Designed minibinder variants against RimI

The target was ribosomal protein S18 acetylase RimI from Myroides.

Target sequence: MTIRNAVSADIPQLQLIYQQQFQALQAYQPDYFKADLPAIDFLQETIDADDCEFIIAEDKGIIIGMVALFIEETLPYECFVPHRYLNFADIYVVPSYRNQAIGRQLIAEVKRWAATKKVDYIELLVLKQNVQAYELYLREAFEPVHTVMRYTIK

Starting minibinder: GLKPNSDEFVEKELPNFLDFFLKKPKKEVKRRFRRVLFRGERRGEDWSDELWEALREIVAVAESVDDEEFERLLRKLLLHFLRAMFKKYFN

Predicted structure:
Amino acid sequence: MTIRNAVSADIPQLQLIYQQQFQALQAYQPDYFKADLPAIDFLQETIDADDCEFIIAEDKGIIIGMVALFIEETLPYECFVPHRYLNFADIYVVPSYRNQAIGRQLIAEVKRWAATKKVDYIELLVLKQNVQAYELYLREAFEPVHTVMRYTIK
Amino acid sequence: GLKPNSDEFVEKELPNFLDFFLKKPKKEVKRRFRRVLFRGERRGEDWSDELWEALREIVAVAESVDDEEFERLLRKLLLHFLRAMFKKYFN
């Protein structure tokens, strides 16, 4: 198993594994997420830019895990302190490869990648239902900083 | 004092937002709003038709228009974006 930055040749497999990640989000919250294939030009643009990255785990030529990373700046609302940060936007490991520390290895690579950039912090969102991921992030020294709460109107 | 309606909120915030994005290369601005569009579609956002159109337009043409047209498109986008944020945070 190898962890590396994605290249253009990886796009066909990236589309498919990213859709699996969308399907997992949709399964947790079916009213709030769609499971469409990501556009090829979005994937290519992300691979080409120096402020974004896909990092993949590969086993015998098959992508079995992925991370999507975007360097971002806080929006310039007068009430916000400006920050440059890493948006750790997506992570997914194929179910048959789970519990083999692949998620932890991908997170270690995210931290290494972030260290090469001028960012103040790494930030992610985790769905409430994804308890396993939440506990992994705590072990990896992430801490919760806010919660989104919803009251549904019926 | 307080911001009782969306027009007052937009009028106050728009100059800072416009300056923030105009300082950046058009390519970088395009990438940022493509991500906003991607996340909005993925999360099923109930944004106005005007906001969806403005996002799609700037992503489509940002690198092919001159600076004057880019600023006009960006101003239109930010106007609708800030209105959407007002609804989310003040209604």

All structures and binding changes were computed from predicted complexes, not measured.

Mutant 1 carried R39->Y in binder helix 2, where the arginine only grazed target F70 and N87. Predicted binding after the edit was stronger, and the mutant became the current lead. The tyrosine packed against target F22, F70, A89 and D90 and hydrogen-bonded to Y18 and D90. Binder R42 traded its salt bridge with target D90 for contacts with D36. A ring tipped with a hydroxyl probably suited this partly aromatic, partly polar site.

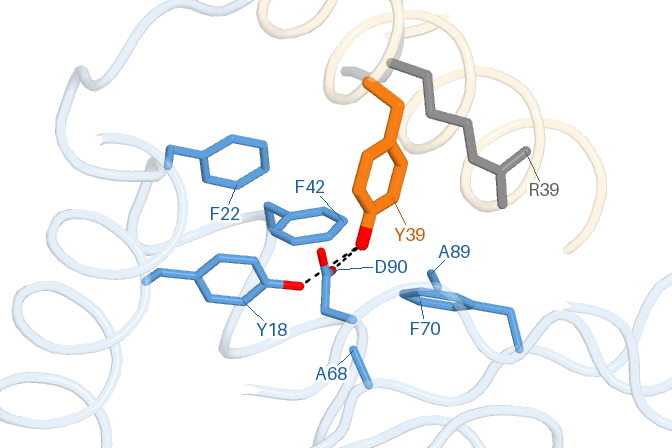
R39->Y with target Y18, F22, F70, A89 and D90, showing the old side chain in gray, the new one in orange and target residues in blue. In every panel, a dashed line is a polar contact in that particular model; the text goes by what most predictions agree on, which may be fewer bonds.

Mutant 2 carried R34->V in helix 2, replacing an arginine that lay against target F42 and E45 and formed a salt bridge with the latter. Predicted affinity was essentially unaltered, and R34 stayed. Valine retained only the F42 contact, and binder Y39 also reached that ring. The salt bridge appeared dispensable, at least with this packing in place.

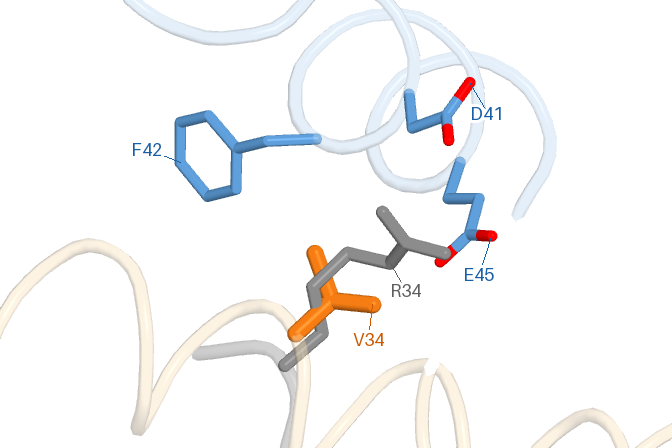
R34->V with target D41, F42 and E45.

Mutant 3 introduced R43->I in helix 2, where the arginine rested on target F33. In the model it looked like neither a better nor a worse binder than the current lead, and it was set aside. Isoleucine only brushed target Y32 and F33, suggesting that close packing here contributed little.

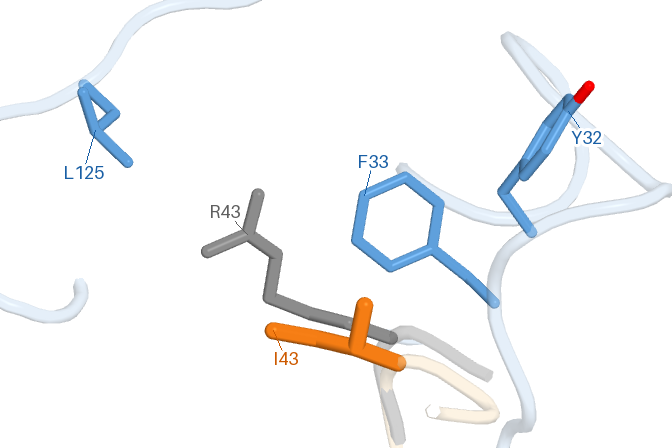
R43->I beside target Y32, F33 and L125.

Mutant 4 carried R35->A in helix 2. The arginine had leaned on target F70 and formed a salt bridge with E72. Computed binding after the edit was weaker, so R35 was retained. Alanine made only marginal contact with target F42 and F70. Elsewhere, binder F21 left target L75, while new contacts included a salt bridge from binder R32 to target D51. These apparently could not replace a long side chain that supplied both packing and a complementary charge.

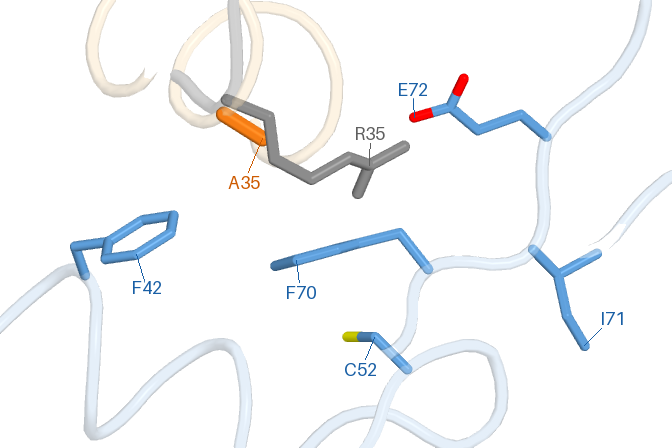
R35->A with target F42, F70 and E72.

Mutant 5 introduced F86->G in helix 4, where the phenylalanine had no consistent contact with the target. Predicted affinity improved, and the edit joined R39->Y in the current lead. Glycine itself scarcely reached target Y77, but binder L82 now packed against that tyrosine, and binder F90 against target Y77 and C79. Although glycine usually destabilizes helices, removing the bulky ring may have let helix 4 settle closer to this target loop.

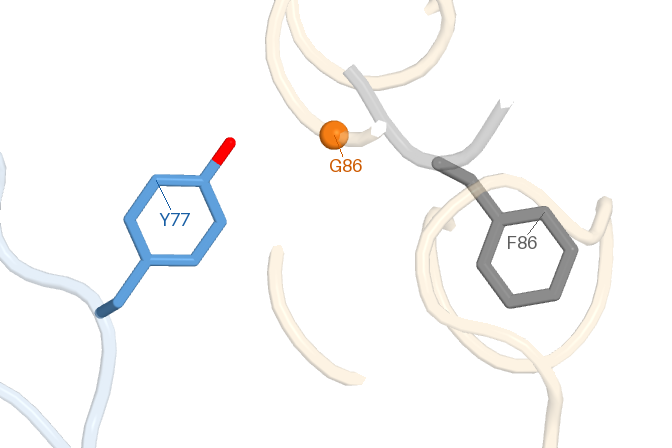
F86->G near target Y77, with the old binder laid onto the new pose.

Mutant 6 carried Y89->I in helix 4, replacing a tyrosine that contacted target L75 and F80. The modelled variant looked about as good a binder as the current lead and was not adopted. Isoleucine kept target F80 and exchanged L75 for Y77, while binder F90 lost its contact with target F80. One hydrophobic arrangement seemed to substitute for another.

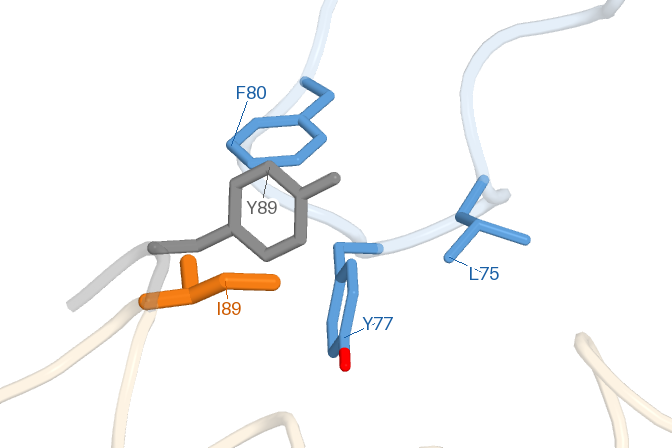
Y89->I among target L75, Y77 and F80.

Mutant 7 introduced Y39->N in helix 2. The tyrosine had hydrogen-bonded to target Y18 and D90 and packed against F22, F70, A89 and D90. Binding after the edit was predicted to be weaker, and Y39 stayed. Asparagine held no stable contact, binder R42 shifted from the backbone of target D36 toward Q21 and D90, and binder F90 came off target Y77. Asparagine was probably too short and, like the original arginine, lacked a ring to fill the site.

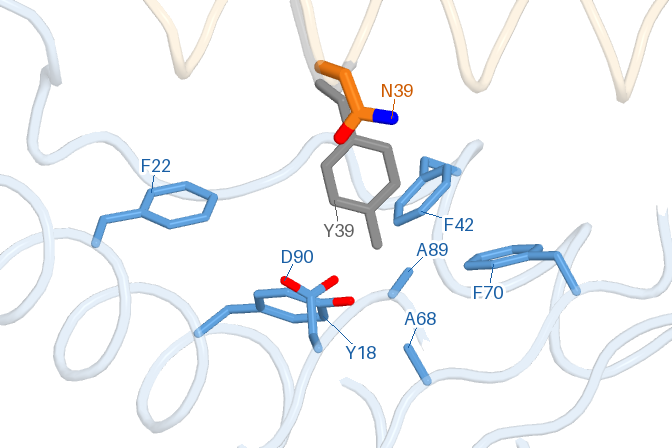
Y39->N with target Y18, F22, F70, A89 and D90.

Mutant 8 carried F90->I in the loop at the binder's C-terminal end, where the ring touched target Y77, C79 and F80. Expected affinity was about the same, and the current lead stood. Isoleucine made no lasting contact with the target, so the contacts did not explain the tie. The result cast doubt on F90 packing as the source of the gain from F86->G.

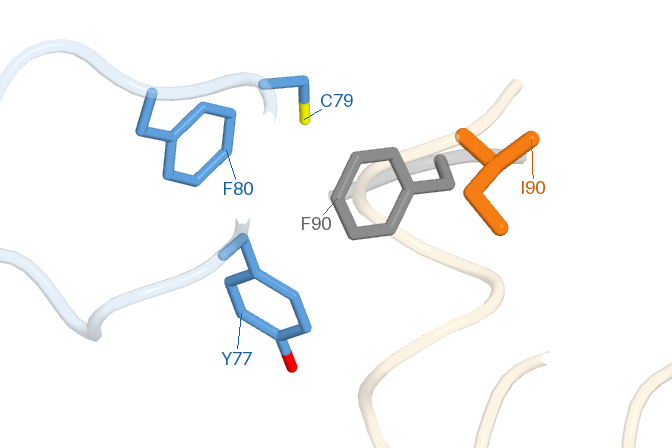
F90->I beside target Y77, C79 and F80.

Mutant 9 introduced R35->P, replacing the helix 2 arginine that lay on target F70 and paired with E72. In the prediction it looked like a worse binder than the current lead, and it was dropped. Proline packed against target F42 and F70 but could form no salt bridge, and binder R34 lost its packing against target E45. Proline may also have strained the helix, but the loss shared with alanine pointed to arginine's reach and charge.

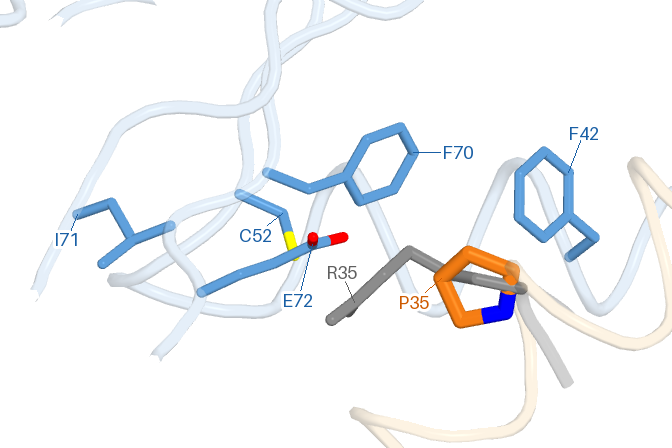
R35->P with target F42, F70 and E72.

Mutant 10 carried R43->D, reversing the charge of the helix 2 residue that rested on target F33. Modelled binding after the edit was about the same, and R43 remained. Aspartate still touched target F33, and binder R42 paired with target D90. Binder Y39 gained target F42 but lost its Y18 hydrogen bond and F22 packing. Together with the isoleucine result, this suggested that position 43 had little preference for charge.

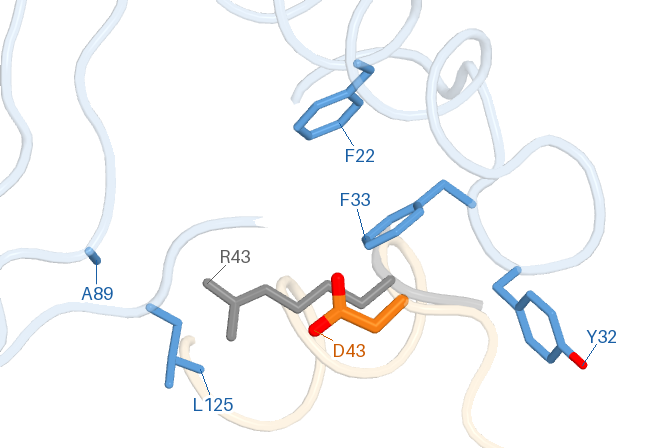
R43->D near target F22, Y32 and F33.

Mutant 11 introduced L82->I in helix 4, where the leucine sat against target Y77. Computed affinity improved, and the current lead became R39->Y/F86->G/L82->I. Isoleucine kept the packing, and the backbones of binder I82 and G86 now hydrogen-bonded to target Y77. Binder M85 also packed against target L75 and Y77. Branching nearer the backbone may have adjusted how the helix met the loop, allowing neighboring residues to engage.

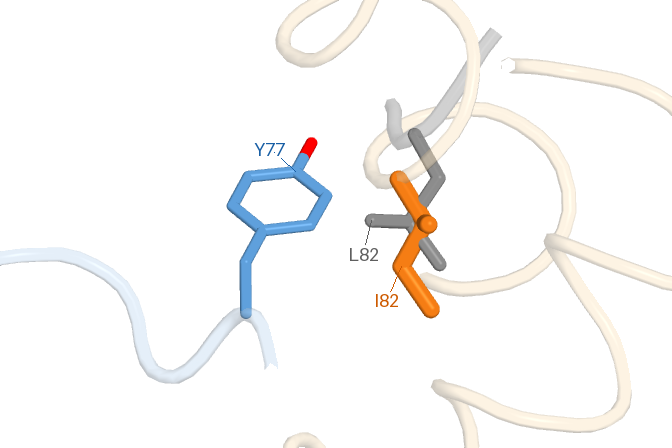
L82->I beside target Y77.

Mutant 12 carried F9->W in helix 1, where the phenylalanine also contacted target Y77. The variant looked level with the current lead in predicted binding and was not kept. Tryptophan maintained that contact, while binder I82 lost its packing against the same tyrosine. The larger ring seemed to fit without adding any net benefit.

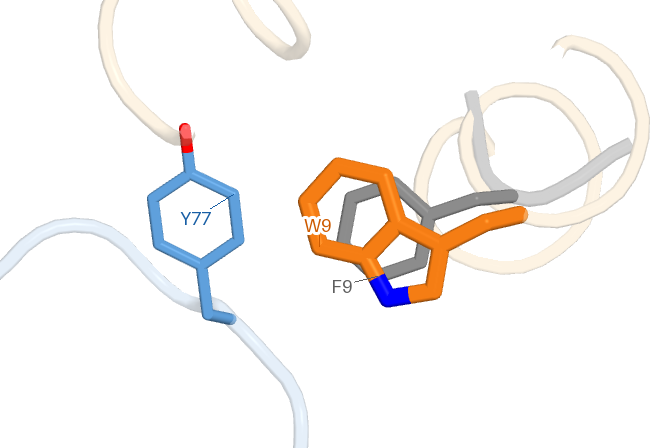
F9->W beside target Y77.

Mutant 13 introduced F20->L in helix 1, replacing a ring that lay against target E73 and P76. Predicted binding after the edit was much the same, so F20 stayed. Leucine touched both residues, and some packing appeared elsewhere, including binder N16 against target P76. An aliphatic side chain was apparently sufficient here.

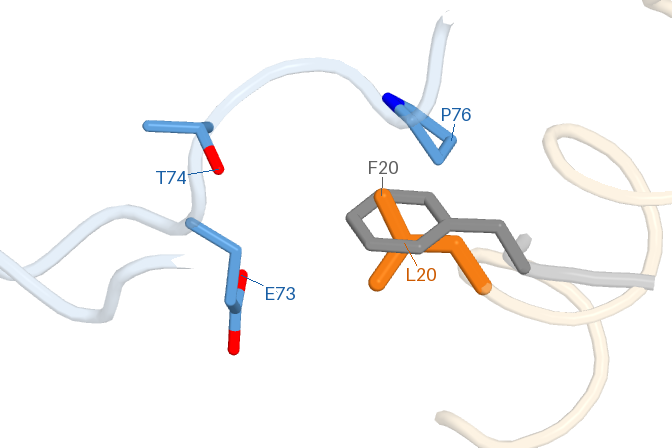
F20->L with target E73, T74 and P76.

Mutant 14 carried K12->Y in helix 1, where the lysine formed a salt bridge with target E78. Modelled affinity was effectively unaltered, and the edit was not carried forward. Tyrosine packed against the glutamate instead. Either the charge pair mattered little or the new packing made up for it.

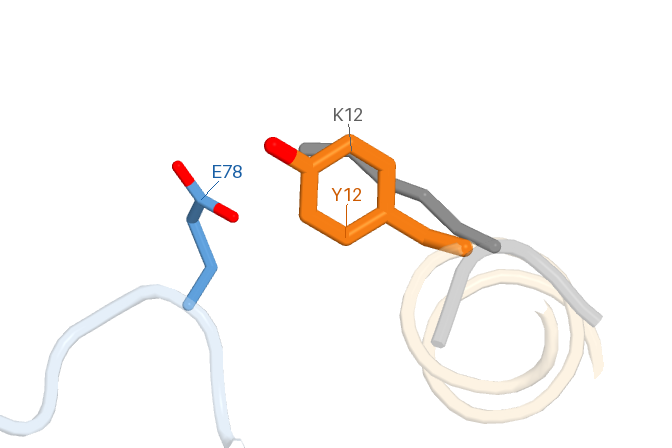
K12->Y beside target E78.

Mutant 15 introduced E41->N in helix 2, where the glutamate only skimmed target K34. In the model it looked like neither a stronger nor a weaker binder than the current lead, which was retained. Asparagine hydrogen-bonded to target D36, and binder R42 exchanged its bond to that residue's backbone for contacts with target Q21, L25 and D90. Binder Y39 lost its contacts with target Y18 and F22. The gains and losses may have cancelled.

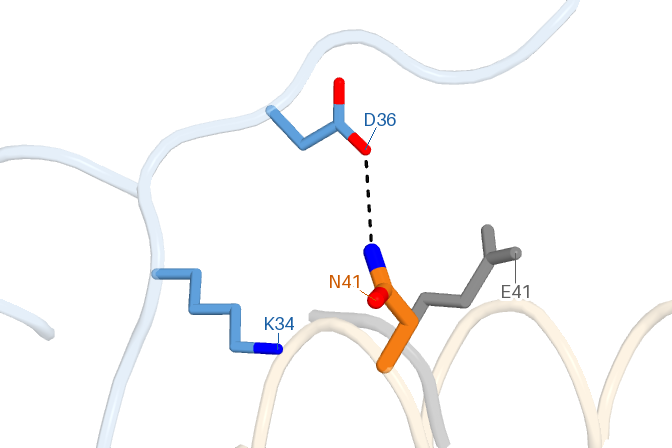
E41->N with target K34 and D36.

The best design overall was mutant 11, carrying R39->Y/L82->I/F86->G. It was predicted to bind far better than the start, with a confidently modelled interface.

Final sequence: GLKPNSDEFVEKELPNFLDFFLKKPKKEVKRRFRRVLFYGERRGEDWSDELWEALREIVAVAESVDDEEFERLLRKLLLHFIRAMGKKYFN

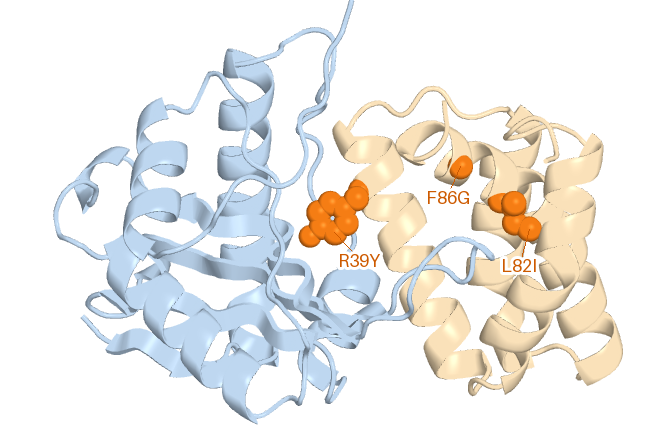
The whole final complex, with the target in pale blue, the binder in pale orange and side chains that differ from the start as orange spheres.

Overall, the predictions favored a binder anchored through positions 39 and 35 of helix 2. Position 39 did best with tyrosine, packed against target F70 and A89 and hydrogen-bonded to D90, rather than arginine or asparagine. Position 35 did best with arginine, long enough to lie on target F70 and pair with E72, while alanine and proline were residues to avoid. Binder F17, R31, F38 and R42 also lined the interface, but their requirements went untested.

Against the target loop around Y77, the predictions favored isoleucine over leucine at binder position 82 and glycine over a bulky ring at 86, probably so that the helix 4 backbone could approach the tyrosine. Binder positions 9, 12, 20, 34, 41, 43, 89 and 90 tolerated the replacements tried without gaining from them. The preferred design filled the target's aromatic site, kept the charge pair with E72 and left room for Y77.